A glutamate sticks out from a helix of the YcxB family protein from the Bacillus subtilis group, offering a negative charge beside a pair of threonines. Beyond the helix, the chain turns into a short strand and tail rich in lysine and leucine. This is the surface our 114-residue nanobody is modelled against. None of these binders has been made or tested, so every structure and binding effect is a prediction.

Target sequence: MQIVYRKNERLKRKRTYTINPQGIQIKFKNSDTLFQWYKVTAVTEYKRLILMKTSSSQMILIPKRFFTFENELHSFRELVTTYGQAKKLKLQS

Starting nanobody: QVQLVESGGGLVQAEGSLRLSCLVSGDASNFRALGWYRQAPGKQREFVARINSDGDIKYADSVRGRFTISKDNSKKTLYLQMGSLQPEDTAVYYCRLVLSYVYWGQGTQVTVSS

Computed backbone of the complex, before any changes:
């Protein structure tokens, strides 16, 4: 199952997040980057955002307002819980 | 504190069966997920099967129909019944528990000879 999350801003700054069993793919302008789950070393869910760290010390920040429907946030938690390989995984209910 | 201890690994012929066990010690009553993962030499650790807190079960496509995950709450033990084993199932199998943090067992080796 694929879950696609989008930040709808002006056309020039559209950012697409694709989260699936392979990892998290981020598309922005001409950039298309796949972070496979083994590269994600920590996932922490805060009140208004989700923070992910990679093995290369990059930080991926996803505002929770990007999950338009409540079931999307639940599906994200299920994917990260099932396929994520981070040693630190702090999620809310 | 929570600890996971796997057992039941070994050498088996192709088409054979094994049952892995994972004893969960400590307080894990509020777990989010409990499952099995595996890592073959030179490969990334991959998902095999898991049970979440509401009892929902999920399998990796490569093992669906051949493997069965179950747990016995009275024995605090997670099981993986592996049938129709093939050489590509050869890996170290890890038990994984998700609470507010992630706990891994030490792993148990499964080797499937052709």
């Amino acid at each position: 199952m694929q879950i696609v999350y989008r930040k709808n801003e002006r056309l020039k700054r559209k950012r697409t997040y694709t989260i699936n069993p392979q990892g998290i793919q981020i598309k922005f302008k001409n950039s298309d980057t796949l972070f496979q789950w083994y590269k994600v070393t920590a996932v922490t869910e805060y009140k208004r955002l989700i923070l992910m760290k990679t093995s290369s010390s990059q930080m991926i920040l996803i505002p929770k307002r990007f999950f338009t429907f409540e079931n999307e946030l639940h599906s994200f938690r299920e994917l990260v819980t099932t396929y994520g390989q981070a040693k630190k995984l702090k999620l809310q209910s | 504190q929570v600890q996971l201890v796997e057992s039941g690994g070994g050498l088996v012929q192709a088409e054979g069966s094994l049952r892995l066990s994972c004893l969960v010690s400590g307080d894990a009553s509020n777990f989010r997920a409990l499952g099995w993962y595996r890592q073959a030499p030179g490969k990334q650790r991959e998902f095999v099967a898991r049970i979440n807190s509401d009892g929902d079960i999920k399998y990796a496509d490569s093992v669906r129909g051949r493997f069965t995950i179950s747990k016995d709450n009275s024995k605090k033990t997670l099981y993986l019944q592996m049938g129709s084993l093939q050489p590509e199932d050869t890996a170290v199998y890890y038990c994984r528990l998700v609470l507010s943090y992630v706990y891994w067992g030490q792993g148990t080796q499964v080797t499937v000879s052709s």

Numbering runs sequentially along each chain rather than following an antibody scheme. At the start, the binder's Arg50 forms a salt bridge with that glutamate, Glu78, and hydrogen-bonds to target Thr82. Binder Tyr37 and Arg96 bond to the backbone around the helix end, while the CDR3 loop lies against the strand. Each design modifies the best sequence so far, which we'll call the working design.

## Design 1: two changes in CDR3

With R96F and V102I, the predicted grip on the target loosens. Binder Arg96 normally hydrogen-bonds to the backbone of target Thr81 and Gly84, and Val102 rests on target Leu89. Phenylalanine cannot supply those bonds, a plausible cost, but the variant has no reliable pose to inspect.

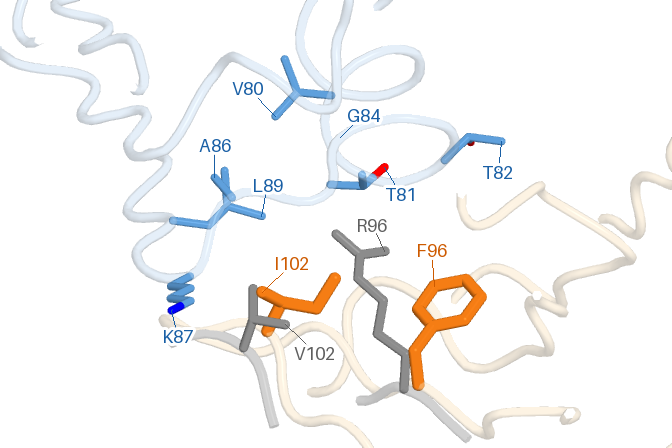
R96F and V102I near target Thr81, Gly84 and Leu89, with old side chains gray, new ones orange and target residues blue. Dashes in these pictures mark polar contacts in a single prediction; the text counts only contacts that most of the models share.

## Design 2: removing positive charges

When it comes to R32A and K58N, modelled binding gets much worse. Binder Arg32 lies against target Thr81 and Leu91 and bonds to the Gln92 backbone, while Lys58 touches target Tyr83. Shorter side chains may fall short of these partners, though their placement is uncertain.

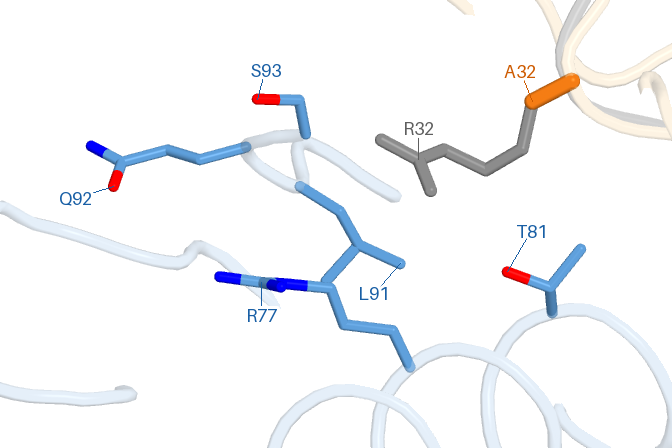
R32A, overlaid on the earlier pose, near target Thr81, Leu91 and Gln92.

## Design 3: serine and phenylalanine

K58S with Y101F brings a large loss of predicted affinity. The binder's original lysine meets target Tyr83, and its tyrosine leans on target Lys88 and Lys90. Without a dependable structure, we cannot tell which substitution matters.

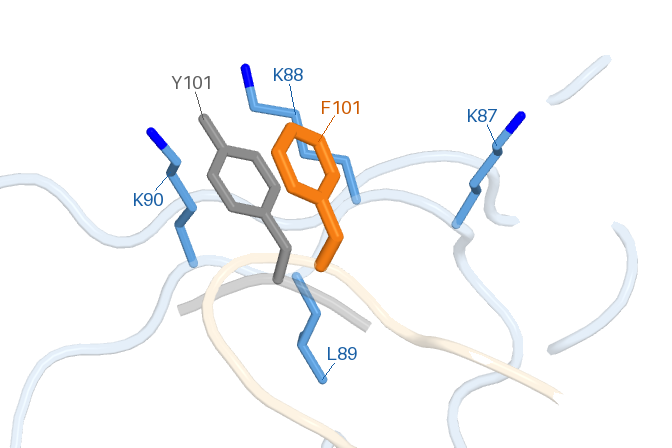
Y101F beside target Lys88, Leu89 and Lys90.

## Design 4: one larger, one smaller

Our model estimates that R32W with N52G diminishes binding. Tryptophan puts a rigid ring where the binder's flexible arginine reaches target Gln92, and glycine removes a side chain that only grazes target Glu78. The new contacts are unresolved.

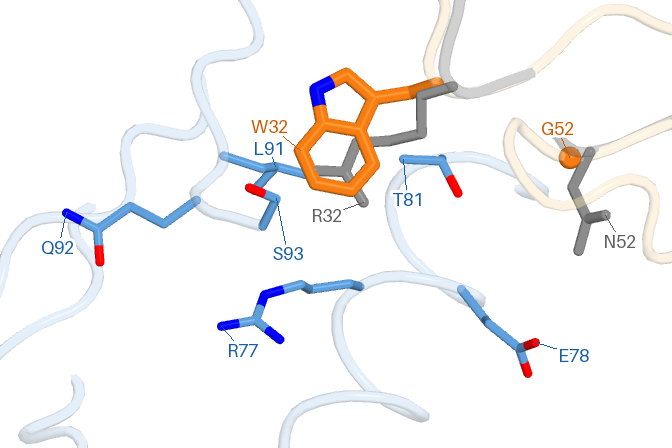
R32W and N52G near target Glu78, Thr81 and Leu91.

## Design 5: tyrosine and aspartate

The computed grip of the K58Y and V102D variant loosens sharply, and no clear pose emerges. A charge replacing binder Val102 may sit poorly against the target's greasy Leu89, but the change beside target Tyr83 could also contribute.

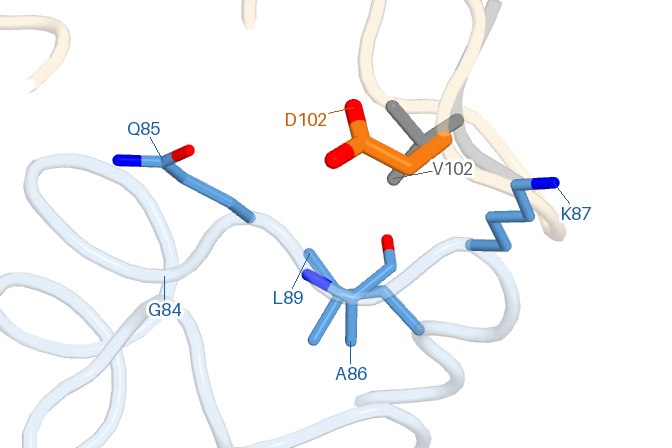
V102D near target Lys87 and Leu89.

## Design 6: tyrosines in CDR1 and CDR3

As for R32Y with V102Y, predicted binding gets worse. The original side chains touch target Leu91 and Leu89, respectively. Aromatic rings often suit leucine, but the model cannot settle on an arrangement here.

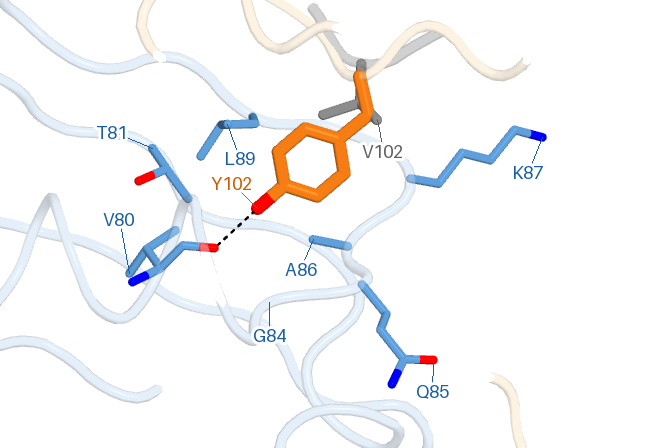
V102Y near target Thr81, Lys87 and Leu89.

## Design 7: position 32 alone

R32Y by itself gives a large predicted affinity loss. The tyrosine cannot be placed reliably, and it may fail to replace arginine's bond to the target's Gln92 backbone. The drop is steeper than in Design 6, hinting that V102Y softens it.

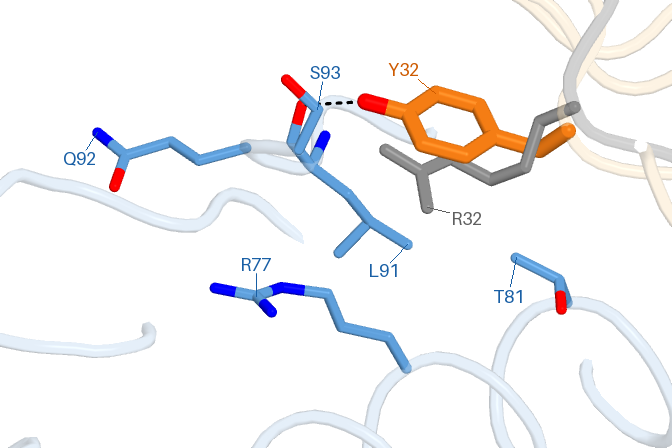
R32Y beside target Thr81, Leu91 and Gln92.

## Design 8: glycine in CDR3

Our model estimates that S100G boosts binding. Binder Ser100 only brushes target Leu89 and Lys90, whereas Gly100 makes a backbone-to-backbone hydrogen bond with Leu89. Glycine can adopt backbone angles that other residues find costly, which may let the loop line up with the target strand. S100G joins the working design.

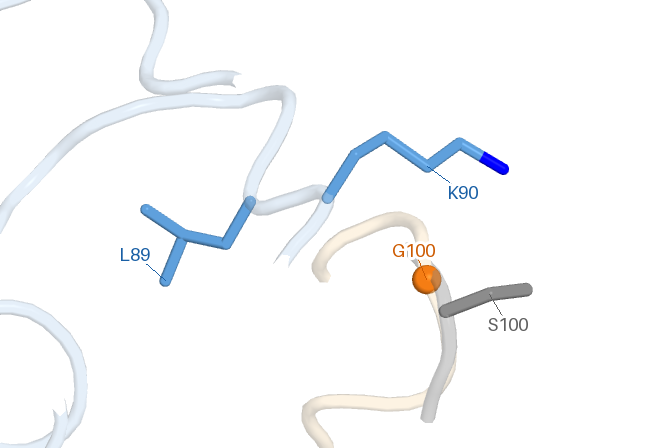
S100G beside target Leu89 and Lys90.

## Design 9: tyrosine and lysine

With N52Y and Y101K, the expected grip loosens greatly. Binder Asn52 barely reaches target Glu78, while Tyr101 lies against the target's strand lysines. Another lysine there could be repelled, although the pose is uncertain and the bulk added at 52 may matter too.

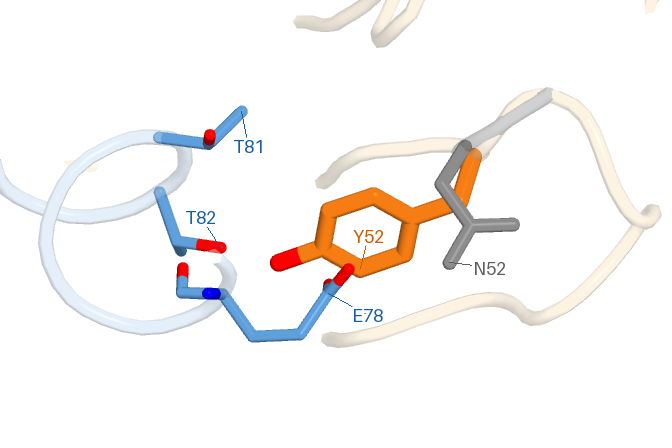
N52Y, overlaid on the earlier pose, near target Glu78, Thr81 and Thr82.

## Design 10: position 32 with Gly100 present

When R32Y goes into the updated working design, modelled binding gets much worse. Binder Arg32 now bonds to the backbone of target Leu91 as well as Gln92, and the tyrosine variant finds no convincing fit. Gly100 apparently cannot compensate.

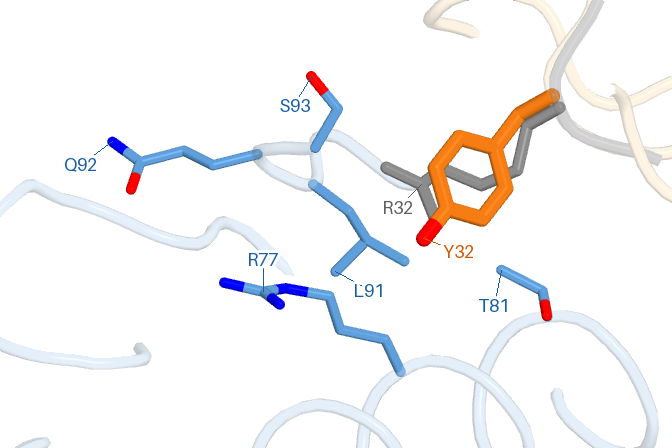
R32Y near target Leu91, Gln92 and Ser93.

## Design 11: tyrosines at 32 and 100

Pairing R32Y with G100Y produces a large loss in predicted affinity. This replaces both the arginine that holds the target's tail and the glycine that pairs with target Leu89. The new contacts are unknown, and since R32Y is already costly, the effect of Tyr100 stays unclear.

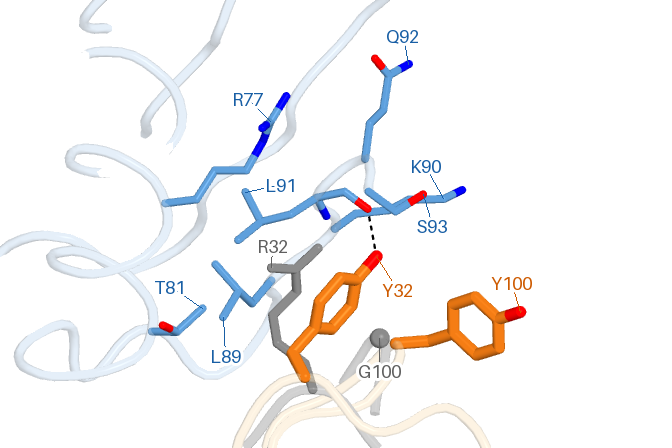
R32Y and G100Y near target Leu89, Lys90 and Leu91.

## Design 12: aspartate and phenylalanine

By our model's estimate, R32D with Y101F greatly diminishes binding. Aspartate cannot donate arginine's hydrogen bonds to the target's tail, and phenylalanine drops a hydroxyl near target Lys88 and Lys90. No trustworthy pose separates these effects.

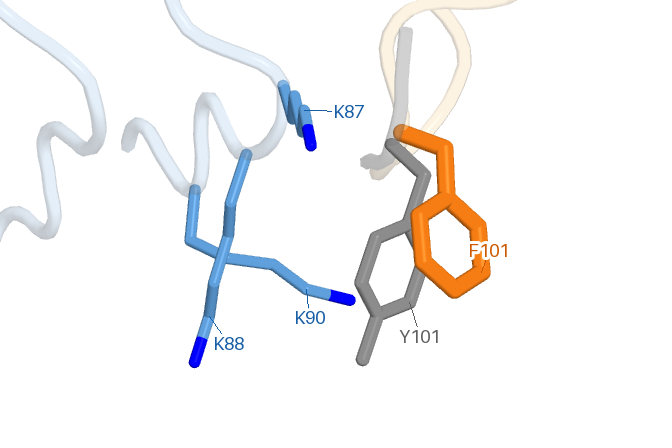
Y101F, overlaid on the earlier pose, near target Lys87, Lys88 and Lys90.

## Design 13: tryptophan in CDR3

The predicted grip of the V102W variant loosens sharply. Binder Val102 nestles against target Lys87 and Leu89 and shares a backbone hydrogen bond with Lys87. Tryptophan touches more of the target, adding Thr81, Gly84, Gln85 and Ala86, and bonds to the Ala86 backbone instead.

Its neighbours pay for this: binder Val98 loses touch with target Leu89, Gly100 loses its bond to that residue, and Tyr101 leaves target Lys90. The large ring seems to gain its contacts by displacing CDR3 from the strand.

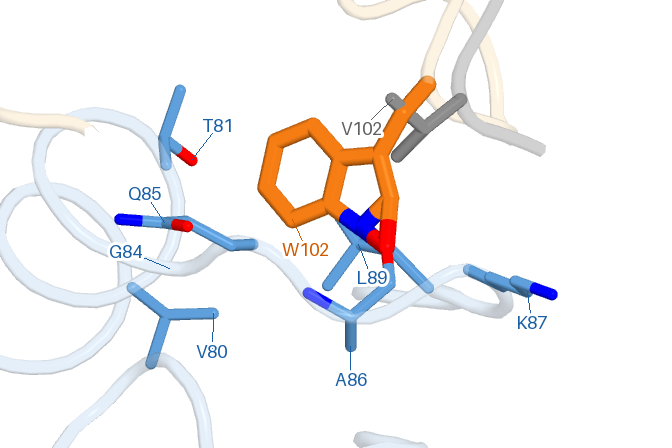
V102W among target Thr81, Gly84, Ala86, Lys87 and Leu89.

## Design 14: tyrosines in CDR1 and CDR2

Now, when it comes to R32Y with D56Y, predicted binding gets much better. Binder Tyr32 trades arginine's backbone bonds for packing against target Leu91 and Ser93. Binder Asp56 has no steady partner, but Tyr56 lies against target Glu78. Elsewhere, binder Tyr37 and Arg50 gain contact with target Thr81, while Phe47 and Lys58 leave target Tyr83 and Tyr101 leaves target Lys90.

Only D56Y separates this from Design 10, so it accounts for the turnaround when Tyr32 is present. It may relieve repulsion near Glu78 while adding a broad surface to pack against. Whether it would help alongside Arg32 is untested. Both substitutions enter the working design.

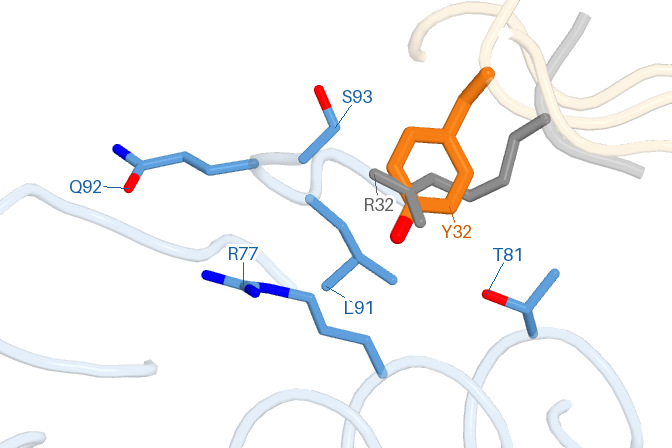
R32Y beside target Thr81, Leu91 and Ser93.

## Design 15: replacing two rings

Y32N with Y101E means a large predicted affinity loss. Binder Tyr32 covers target Leu91 and Ser93, whereas asparagine only skims Leu91. Binder Tyr101 rests on target Lys88, whereas glutamate merely grazes Lys87. Lost packing is the likely cause, and no salt bridge appears to offset it.

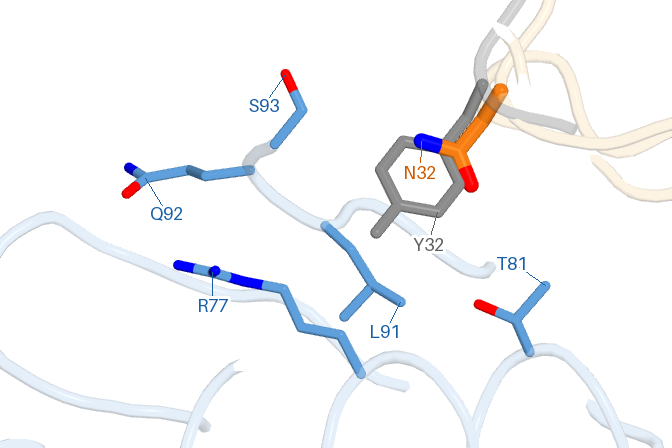
Y32N near target Leu91 and Ser93.

## Design 16: glutamate in CDR1

Our model estimates that Y32E strongly diminishes binding. The variant has no settled pose, but a carboxylate is probably a poor stand-in for a ring lying on the target's nonpolar Leu91.

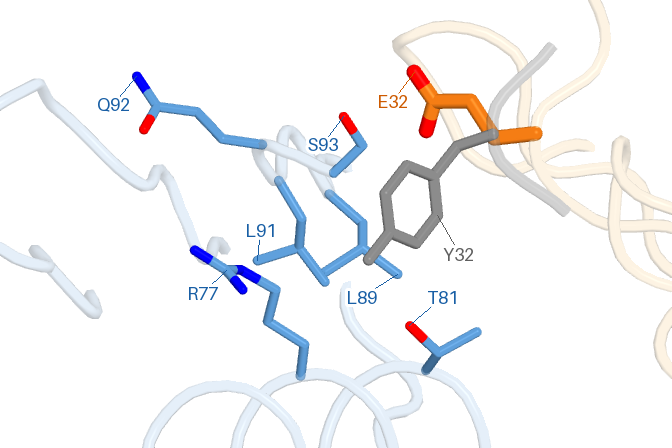
Y32E near target Arg77, Leu91 and Ser93.

## Design 17: moving a positive charge

With Y32K and R50N, the modelled grip loosens greatly. The binder gives up its ring on target Leu91, along with the arginine that engages target Glu78, Thr81 and Thr82. Neutral asparagine cannot keep the salt bridge, though with the geometry unresolved, either substitution could be responsible.

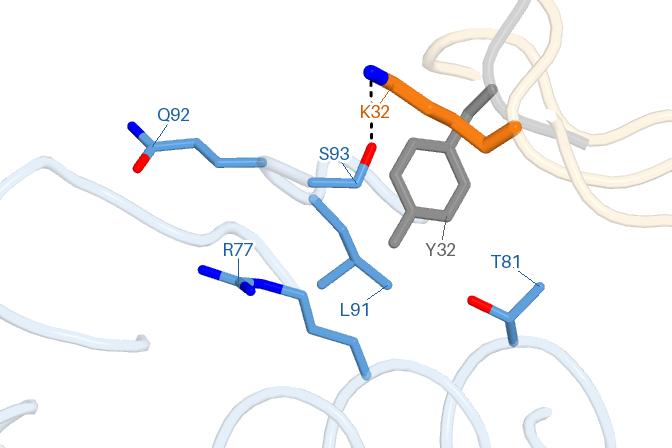
Y32K near target Thr81, Leu91 and Ser93.

## Design 18: adding positive charges

For Y32K with N52R, computed binding gets much worse. In the working design, Asn52 hydrogen-bonds to target Glu78 and Tyr32 covers target Leu91. Arginine might seem a natural partner for the glutamate, but no credible pose supports that pairing, and the missing ring confounds the comparison.

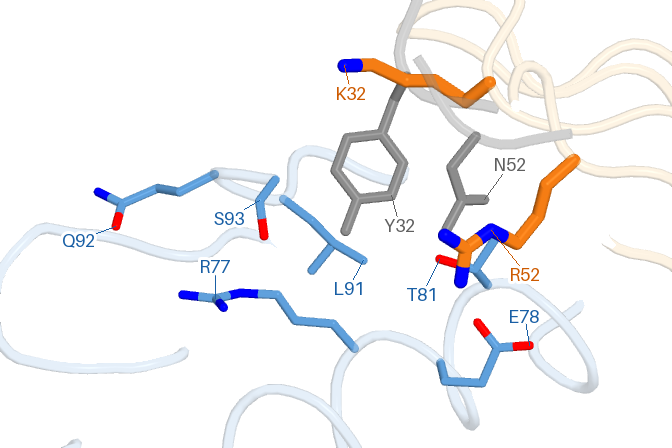
Y32K and N52R near target Glu78, Leu91 and Ser93.

## What this target wants

The best overall is Design 14, carrying R32Y, D56Y and S100G. Its predicted binding is far better than that of the starting nanobody, with moderate confidence in the modelled interface.

Final nanobody: QVQLVESGGGLVQAEGSLRLSCLVSGDASNFYALGWYRQAPGKQREFVARINSDGYIKYADSVRGRFTISKDNSKKTLYLQMGSLQPEDTAVYYCRLVLGYVYWGQGTQVTVSS

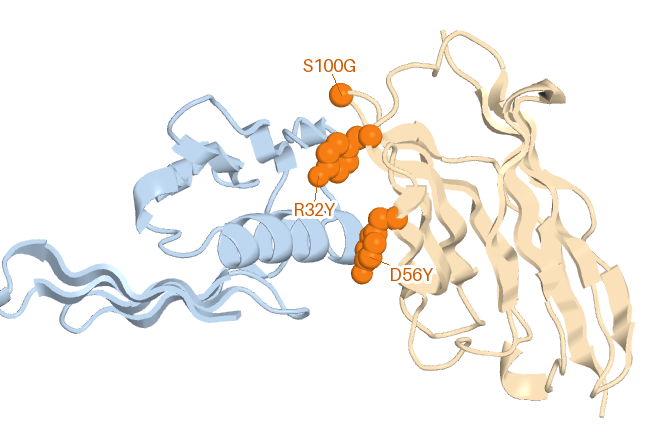
The final complex, with the target pale blue, the binder pale orange and side chains that differ from the start as orange spheres.

At the target helix, the predictions favor surrounding Glu78 with complementary binder residues: positively charged Arg50, hydrogen-bonding Asn52 and aromatic Tyr56. The donors Tyr37 and Arg96 hold the target backbone around Thr81, Thr82 and Gly84, while binder Phe47 and Lys58 rest against Thr82. Most of these roles are read from the structure rather than from single substitutions.

Along the strand, they favor close backbone pairing. Glycine at binder position 100 and valine at 102 bond to target Leu89 and Lys87, with the binder's compact Val98 and aromatic Tyr101 packing alongside. At the tail, target Leu91 suits either arginine or tyrosine at binder position 32, but tyrosine comes out ahead only together with Tyr56.

The predictions argue against tryptophan at 102 and glutamate at 32. Paired substitutions also suggest caution about charges at 101 or 102, and about giving up Arg50 or Arg96. Above all, they favor judging each side chain in context, because extra contacts at one position can cost its neighbours their hold on the target.